Nanobody design against an HPr family phosphocarrier protein

The surface covered by this nanobody consists of several β-strands, the N-terminal segment and a short loop of an HPr family phosphocarrier protein from Bacillaceae. It mixes aliphatic and aromatic side chains with amides and glutamates.

Target sequence: MNNLIELEVMLTEKQTVVELSQCLQSYKAEIYLQKVLNGVVHEVNLKSLLGLINVRLKNGDHVTVFAEGPEAAGAVQAVAAFLSGKQRS

Starting nanobody: QVQLVESGGGLVQPGGSLRLSCAASGILIRHFAVGWYRQAPGKQRELVARSTSGGRTNYADSVKGRFTISRDNDKSTVYLQMNSLKPEDTAVYYCNISRETDDNSISWDSWGQGTQVTVSS

The predicted pose of the binder on its target:
């Protein structure tokens, strides 16, 4: 059961960070993303919309996503599906 | 990309002390288990010390009371304080950072390239 994934961000034009944060609220897990920005690693809780906006996810970003809790593996897969562009066409 | 770089190894006399450091880049280690492993020539790699994200530690019997693992989450750095060193502690020491599942299996880990420790008169 994978509770951590490394991925490259590939968002479609139809996706928003509001949509991601709302989707994740129902998971019984704490869900984190780490991204390097200007040589510094930043961590954001993906249920926090303000945190998601401030991390400024962009296509091409390499991120580490991980979760803790009963639904951690499902949450990680949901984030991966959203951020990896698997919902396009 | 996660990179681990060990430092602080070297040549030391029996009874001496060394402090190993492991600098992690590309990751914040607060939610991760950290550990030190070693491998002497002709031997299998063995666990030396491990610390869970919750702070629980575990040590190999051969180093208990002499070695102490610690970490500085703010600096993403892992340490191994080695006291009362013996010739049998001679090995390459590797840093490991890992993610555990609820059943204590490893879901992900990363390794450093190692630092040589030599205990010799």
């Amino acid at each position: 059961m994978n509770n951590l994934i490394e991925l490259e961000v590939m968002l479609t034009e139809k996706q928003t960070v509001v949509e991601l944060s709302q989707c994740l609220q129902s998971y019984k897990a704490e869900i984190y993303l780490q991204k390097v920005l200007n040589g510094v690693v930043h961590e954001v809780n993906l249920k926090s919309l303000l945190g998601l906006i401030n991390v400024r996810l962009k296509n091409g970003d390499h991120v580490t996503v991980f979760a803790e809790g009963p639904e951690a593996a499902g949450a990680v897969q949901a984030v991966a599906a959203f951020l990896s562009g698997k919902q396009r066409s | 990309q996660v990179q681990l770089v060990e430092s602080g190894g070297g040549l030391v006399q029996p009874g001496g002390s060394l402090r190993l450091s492991c600098a992690a880049s590309g990751i914040l280690i607060r939610h991760f288990a950290v550990g030190w492993y070693r491998q002497a020539p002709g031997k299998q790699r063995e666990l030396v010390a491990r610390s869970t994200s919750g702070g629980r530690t575990n040590y190999a019997d051969s180093v208990k009371g002499r070695f102490t693992i610690s970490r500085d989450n703010d600096k993403s750095t892992v340490y191994l304080q080695m006291n009362s060193l013996k010739p049998e502690d001679t090995a390459v020491y590797y840093c490991n950072i890992s993610r555990e599942t609820d059943d204590n299996s490893i879901s992900w880990d990363s390794w450093g390239q190692g630092t040589q420790v030599t205990v010799s008169s």

Every structure and outcome here comes from computer prediction, with nothing measured in the laboratory. Residues are numbered sequentially along each chain, not by an antibody scheme. Each variant is made from the template, the best binder so far, and compared with it.

1. In CDR1, His31 rests on target Tyr32 and Phe66 and hydrogen-bonds to Glu43 and Glu68, while binder Phe32 lies against target Leu4 and Phe66. What does His31Tyr/Phe32Asn do?

Result: The variant underperforms badly in silico, and no reliable pose emerges. Losing a ring from the hydrophobic patch may contribute, but the two changes cannot be separated.

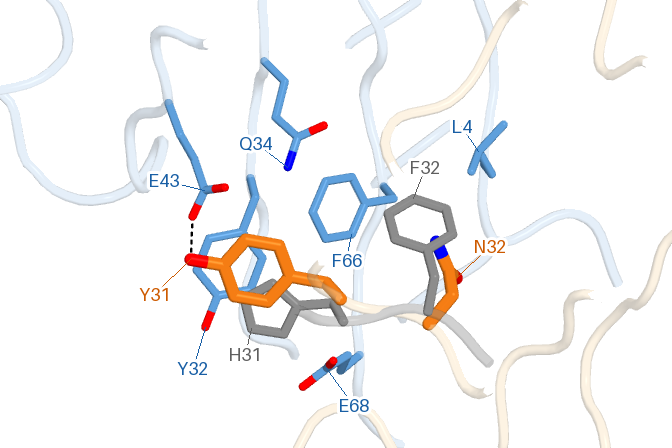
His31Tyr/Phe32Asn, with old side chains in gray, new ones in orange, and target residues including Leu4, Tyr32 and Phe66 in blue. Here and below, any dashes link polar atoms that lie close in one sampled model; only those that persist from model to model count as bonds in the text.

2. Arg99 in CDR3 touches target Leu4, hydrogen-bonds to the Ala67 backbone and forms a salt bridge with Glu68. How does Arg99Phe fare?

Result: It comes out ahead in the prediction and becomes the template. Phe99 lies against target Asn3, Leu4, Phe66, Ala67 and Glu68, suggesting that broad packing outweighs the salt bridge. Nearby, target Asn3 gains contact with binder Thr101, loses its bond to Glu100 and now bonds to Ser107 through its own backbone.

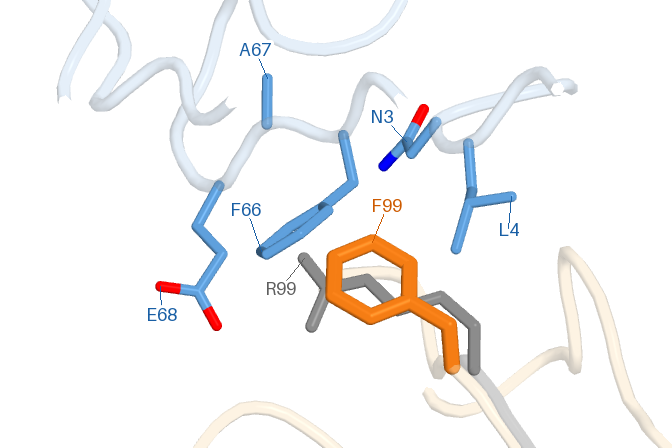
Arg99Phe with target Asn3, Leu4, Phe66, Ala67 and Glu68.

3. Leu28 in CDR1 nestles against target Gln34 and Val41, and its backbone hydrogen-bonds to Gln34. What follows from Leu28Ser?

Result: The modelled interaction gets weaker. The backbone bond survives, but the packing disappears, as does binder Thr101's contact with target Asn3. Serine is probably too small and polar to cover this spot.

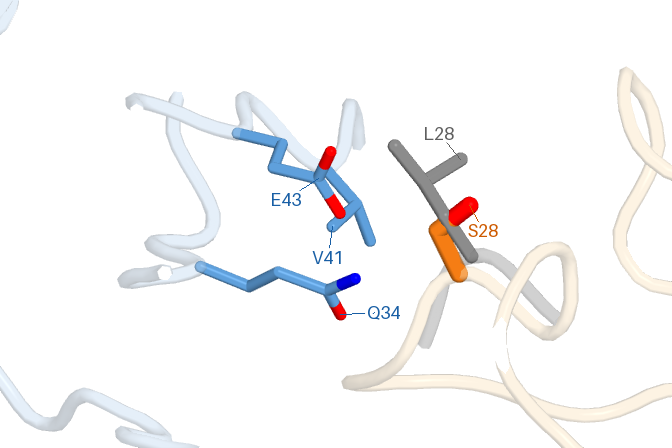
Leu28Ser with target Gln34, Val41 and Glu43.

4. Phe99 covers the patch around target Leu4 and Phe66, and Ser107, also in CDR3, hydrogen-bonds to the target backbone at Asn3 and Leu4. What happens with Phe99Leu/Ser107Leu?

Result: The variant is predicted to bind far more weakly and cannot be placed with confidence. Either the missing ring or the replacement of a small hydroxyl group with hydrocarbon could be responsible.

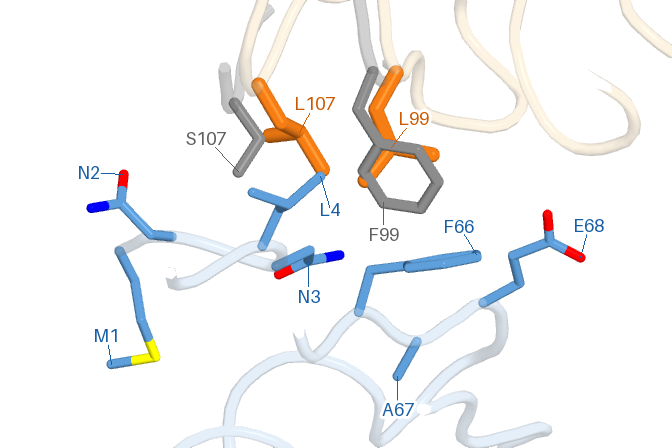
Phe99Leu/Ser107Leu with target residues including Asn3, Leu4 and Phe66.

5. Leu28 contacts target Gln34 and Val41, while its CDR1 neighbor Arg30 forms a salt bridge with target Glu43. How does Leu28Asn/Arg30Lys compare?

Result: It comes out behind in the prediction. Asn28 keeps only the backbone bond, and Lys30, though still positive, finds no lasting partner. The lost packing echoes Leu28Ser, but either change may contribute.

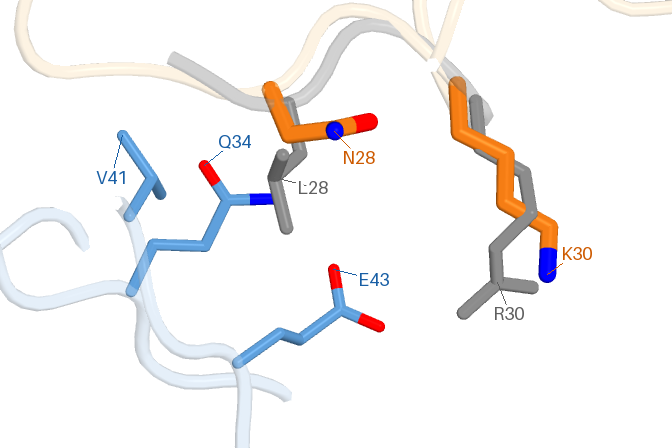
Leu28Asn/Arg30Lys with target Gln34, Val41 and Glu43.

6. Asp102 in CDR3 just grazes the target loop at Gly69 and Pro70. What is the effect of Asp102Trp?

Result: The change is predicted to weaken binding. Trp102 makes no persistent target contact, so this loop seems to offer a large ring nowhere to settle.

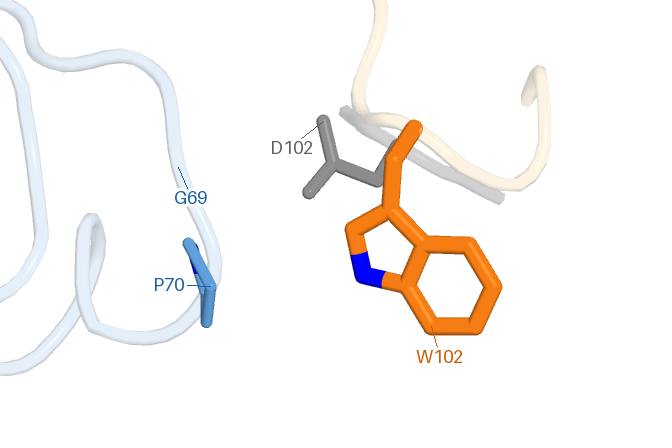
Asp102Trp with target Gly69 and Pro70.

7. Gly26 in CDR1 brushes target Val36 and Val41, and binder Ser107 bonds to the target's N-terminal backbone. Where does Gly26Ile/Ser107Val land?

Result: It falls far behind in the prediction, without a dependable pose. Isoleucine restricts a backbone that glycine leaves flexible, and valine has no hydroxyl to bond with. Either could matter.

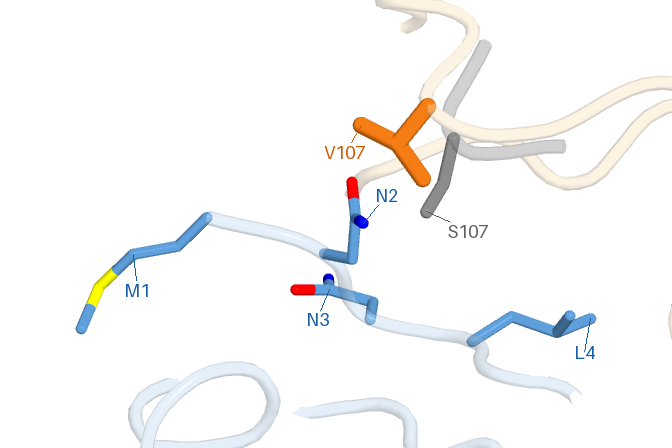
Ser107Val with target Met1, Asn2, Asn3 and Leu4.

8. Phe99 reaches from target Asn3 and Leu4 across to Phe66, Ala67 and Glu68, whereas Asp103 in CDR3 has no regular target partner. What does Phe99Val/Asp103Gly do?

Result: The variant underperforms in silico. Val99 reaches only Asn3 and Leu4, and binder Ser107 replaces Thr101 in packing against Asn3. Valine appears too short to span the patch, although glycine may also loosen CDR3.

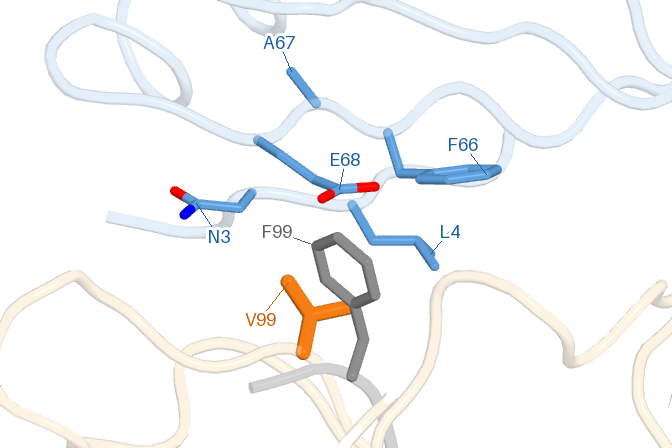
Phe99Val with target Asn3, Leu4, Phe66, Ala67 and Glu68.

9. Trp108 in CDR3 leans on target Leu4. How does Trp108Leu fare?

Result: Weaker binding is predicted. Leu108 still touches Leu4, but binder Ser107 loses its bond to the target Asn3 backbone. The larger ring may help hold its neighbor in position.

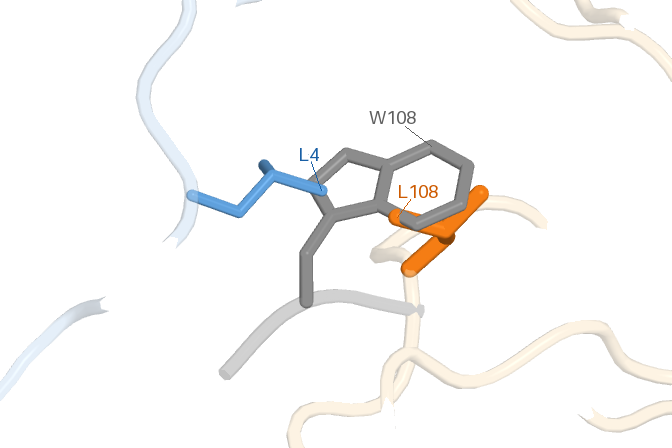
Trp108Leu with target Leu4, the old binder overlaid on the new pose.

10. Asp102 makes only glancing contact with target Gly69 and Pro70. What comes of Asp102Glu?

Result: The prediction is essentially unchanged, and the template stays. The longer side chain settles against Gly69, a contact that apparently adds little.

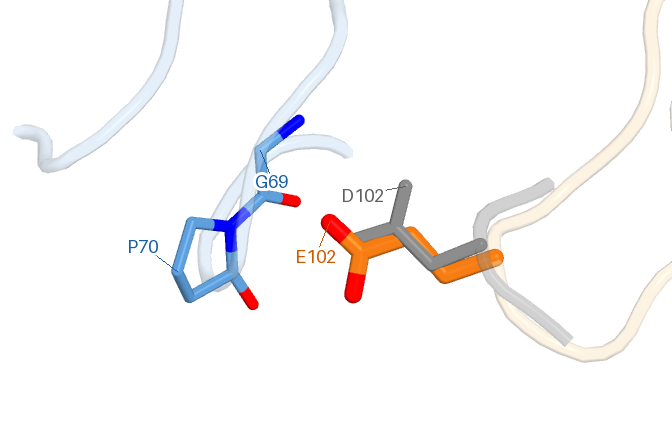
Asp102Glu with target Gly69 and Pro70.

11. Thr101 in CDR3 sits against target Asn3. What happens with Thr101Asn?

Result: The modelled interaction gets much stronger, and this variant becomes the template. Asn101 hydrogen-bonds to target Asn2 and the Asn3 backbone, while binder Asp102 gains a bond to Asn3. An amide can both donate and accept hydrogen bonds, which likely suits this polar segment.

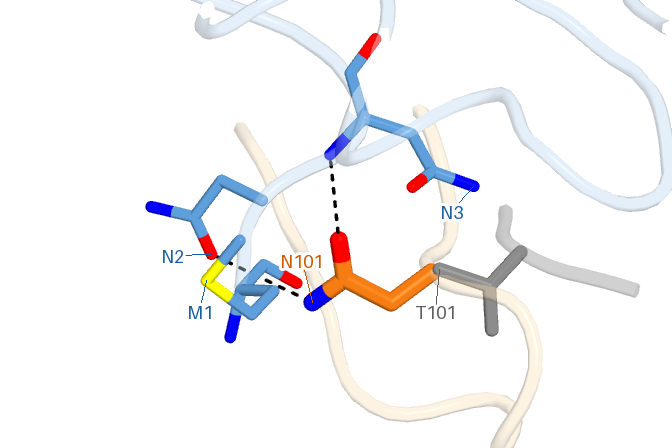
Thr101Asn with target Met1, Asn2 and Asn3.

12. Leu28 covers target Gln34 and Val41, and binder Asp102 now bonds to target Asn3. How does Leu28Glu/Asp102Ala compare?

Result: The pair is predicted to weaken binding greatly. Glu28 keeps the backbone bond and Val41 contact but brings its negative charge near target Glu43. Ala102 scarcely reaches Asn3, and the bonds from binder Asn101 to target Asn2 and binder Ser107 to target Leu4 vanish. Charge repulsion and a frayed bond network are both plausible causes.

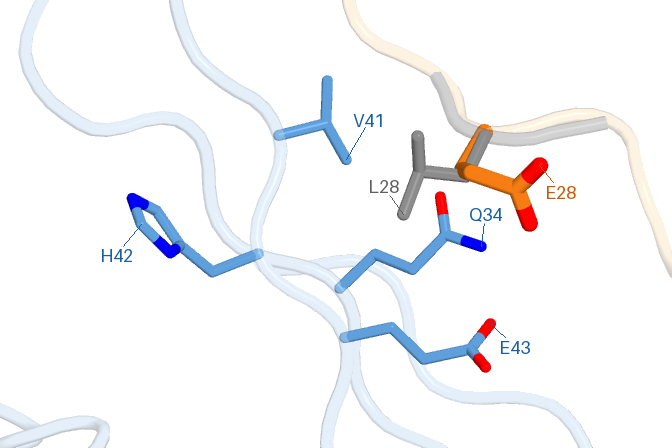
Leu28Glu with target Gln34, Val41, His42 and Glu43.

13. With Leu28 against target Gln34 and Val41, and binder Asp102 bonded to target Asn3, what does Leu28Ile/Asp102Asn do?

Result: This variant outperforms the template in silico and replaces it. Ile28 retains the backbone bond and Val41 contact, though it no longer packs against Gln34. Asn102 keeps the Asn3 bond and adds one to the target Gly69 backbone. Its amide donor may explain the gain, but neither change is tested alone.

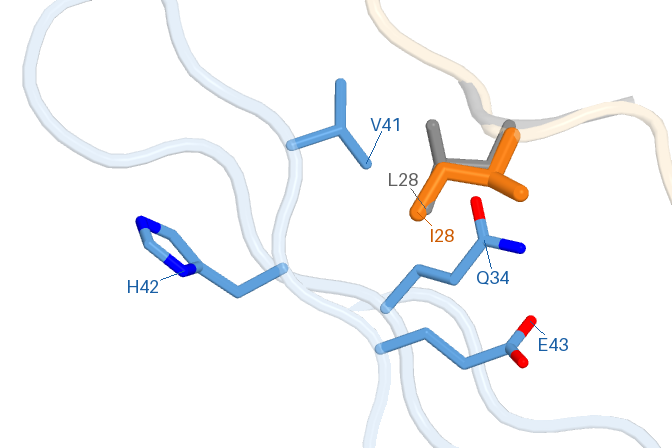
Leu28Ile with target Gln34, Val41, His42 and Glu43.

14. His31 lies on target Tyr32 and Phe66, and binder Ser107 bonds to the backbone of target Asn3 and Leu4. What follows from His31Lys/Ser107Tyr?

Result: The modelled interaction weakens. Lys31 touches the same rings, while Tyr107 gives up the backbone bonds and, along with Asn101, packs against target Asn2. Binder Phe99 loses contact with target Glu68. Tyrosine's bulk may shift CDR3, though lysine could also carry a cost.

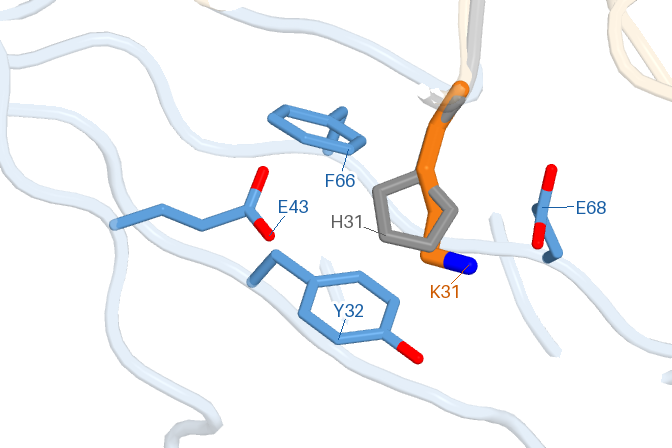
His31Lys with target Tyr32, Glu43, Phe66 and Glu68.

15. Ile28 touches target Val41 and bonds to Gln34, while binder Asn101 bonds to target Asn2 and Asn3. Where does Ile28Arg/Asn101Leu land?

Result: It underperforms by a wide margin in silico. The pose is too uncertain for contacts to explain the loss or apportion it between the changes.

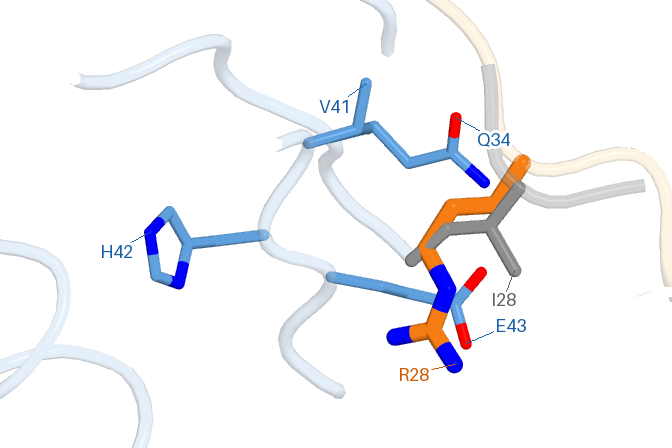
Ile28Arg with target Gln34, Val41, His42 and Glu43.

16. Asn101 hydrogen-bonds to target Asn2 and the Asn3 backbone. What does Asn101Leu do alone?

Result: The variant is predicted to bind far more weakly. Leu101 merely rests on Asn3. Binder Asn102 and Ser107 lose their bonds to target Asn3 and Leu4 respectively, and binder Phe99 leaves target Ala67. A salt bridge from binder Arg30 to target Glu43 does not compensate. The amide seems to organize CDR3, and its loss could suffice to explain the previous variant.

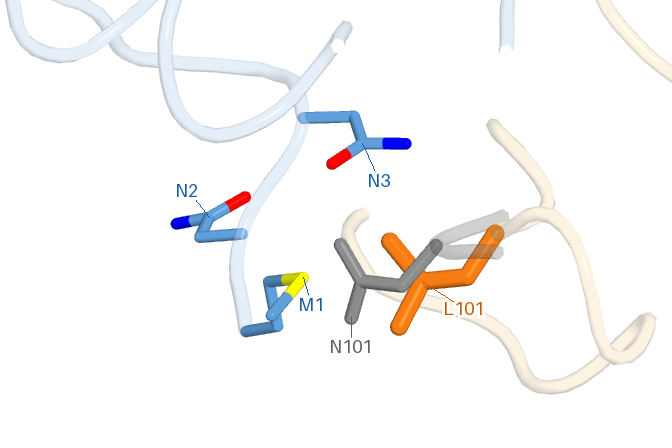
Asn101Leu with target Met1, Asn2 and Asn3.

17. Ser107 bonds to the target backbone at Asn3 and Leu4. How does Ser107Thr fare?

Result: It comes out about level in the prediction, so serine stays. Thr107 instead touches and hydrogen-bonds to target Asn2, suggesting that a small hydroxyl side chain can switch partners at little cost.

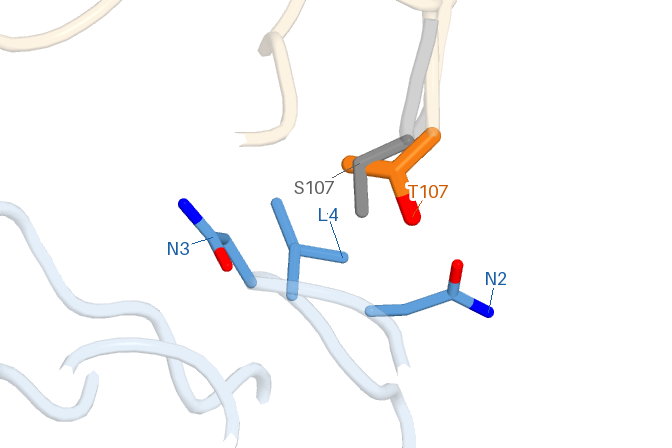
Ser107Thr with target Asn2, Asn3 and Leu4.

The best design is variant 13, which carries Leu28Ile/Arg99Phe/Thr101Asn/Asp102Asn. Its interface is confidently modelled, and it is predicted to bind far more tightly than the starting nanobody.

Final sequence: QVQLVESGGGLVQPGGSLRLSCAASGIIIRHFAVGWYRQAPGKQRELVARSTSGGRTNYADSVKGRFTISRDNDKSTVYLQMNSLKPEDTAVYYCNISFENNDNSISWDSWGQGTQVTVSS

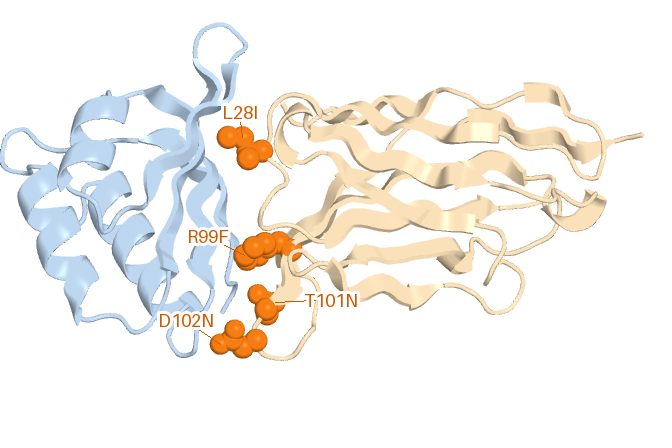
The final complex, with the target in pale blue, the binder in pale orange and the side chains changed from the start as orange spheres.

Against this target, the predictions favor aromatic packing beside a network of hydrogen bonds. Binder Phe99 spans the patch around target Leu4 and Phe66, supported by the binder's Trp108 and by His31 and Phe32, whose individual roles are untested. At the target's N-terminus, they favor asparagine at binder position 101 above all, with a modest polar residue such as asparagine at 102 and serine or threonine at 107. Binder position 28 does best with leucine or isoleucine against target Val41.

The predictions argue against serine at 28, leucine at 101 or 108, and tryptophan at 102. On the less certain evidence of paired changes, they also disfavor other polar or charged residues at 28, smaller aliphatic ones at 99, and hydrophobic or bulky ones at 107.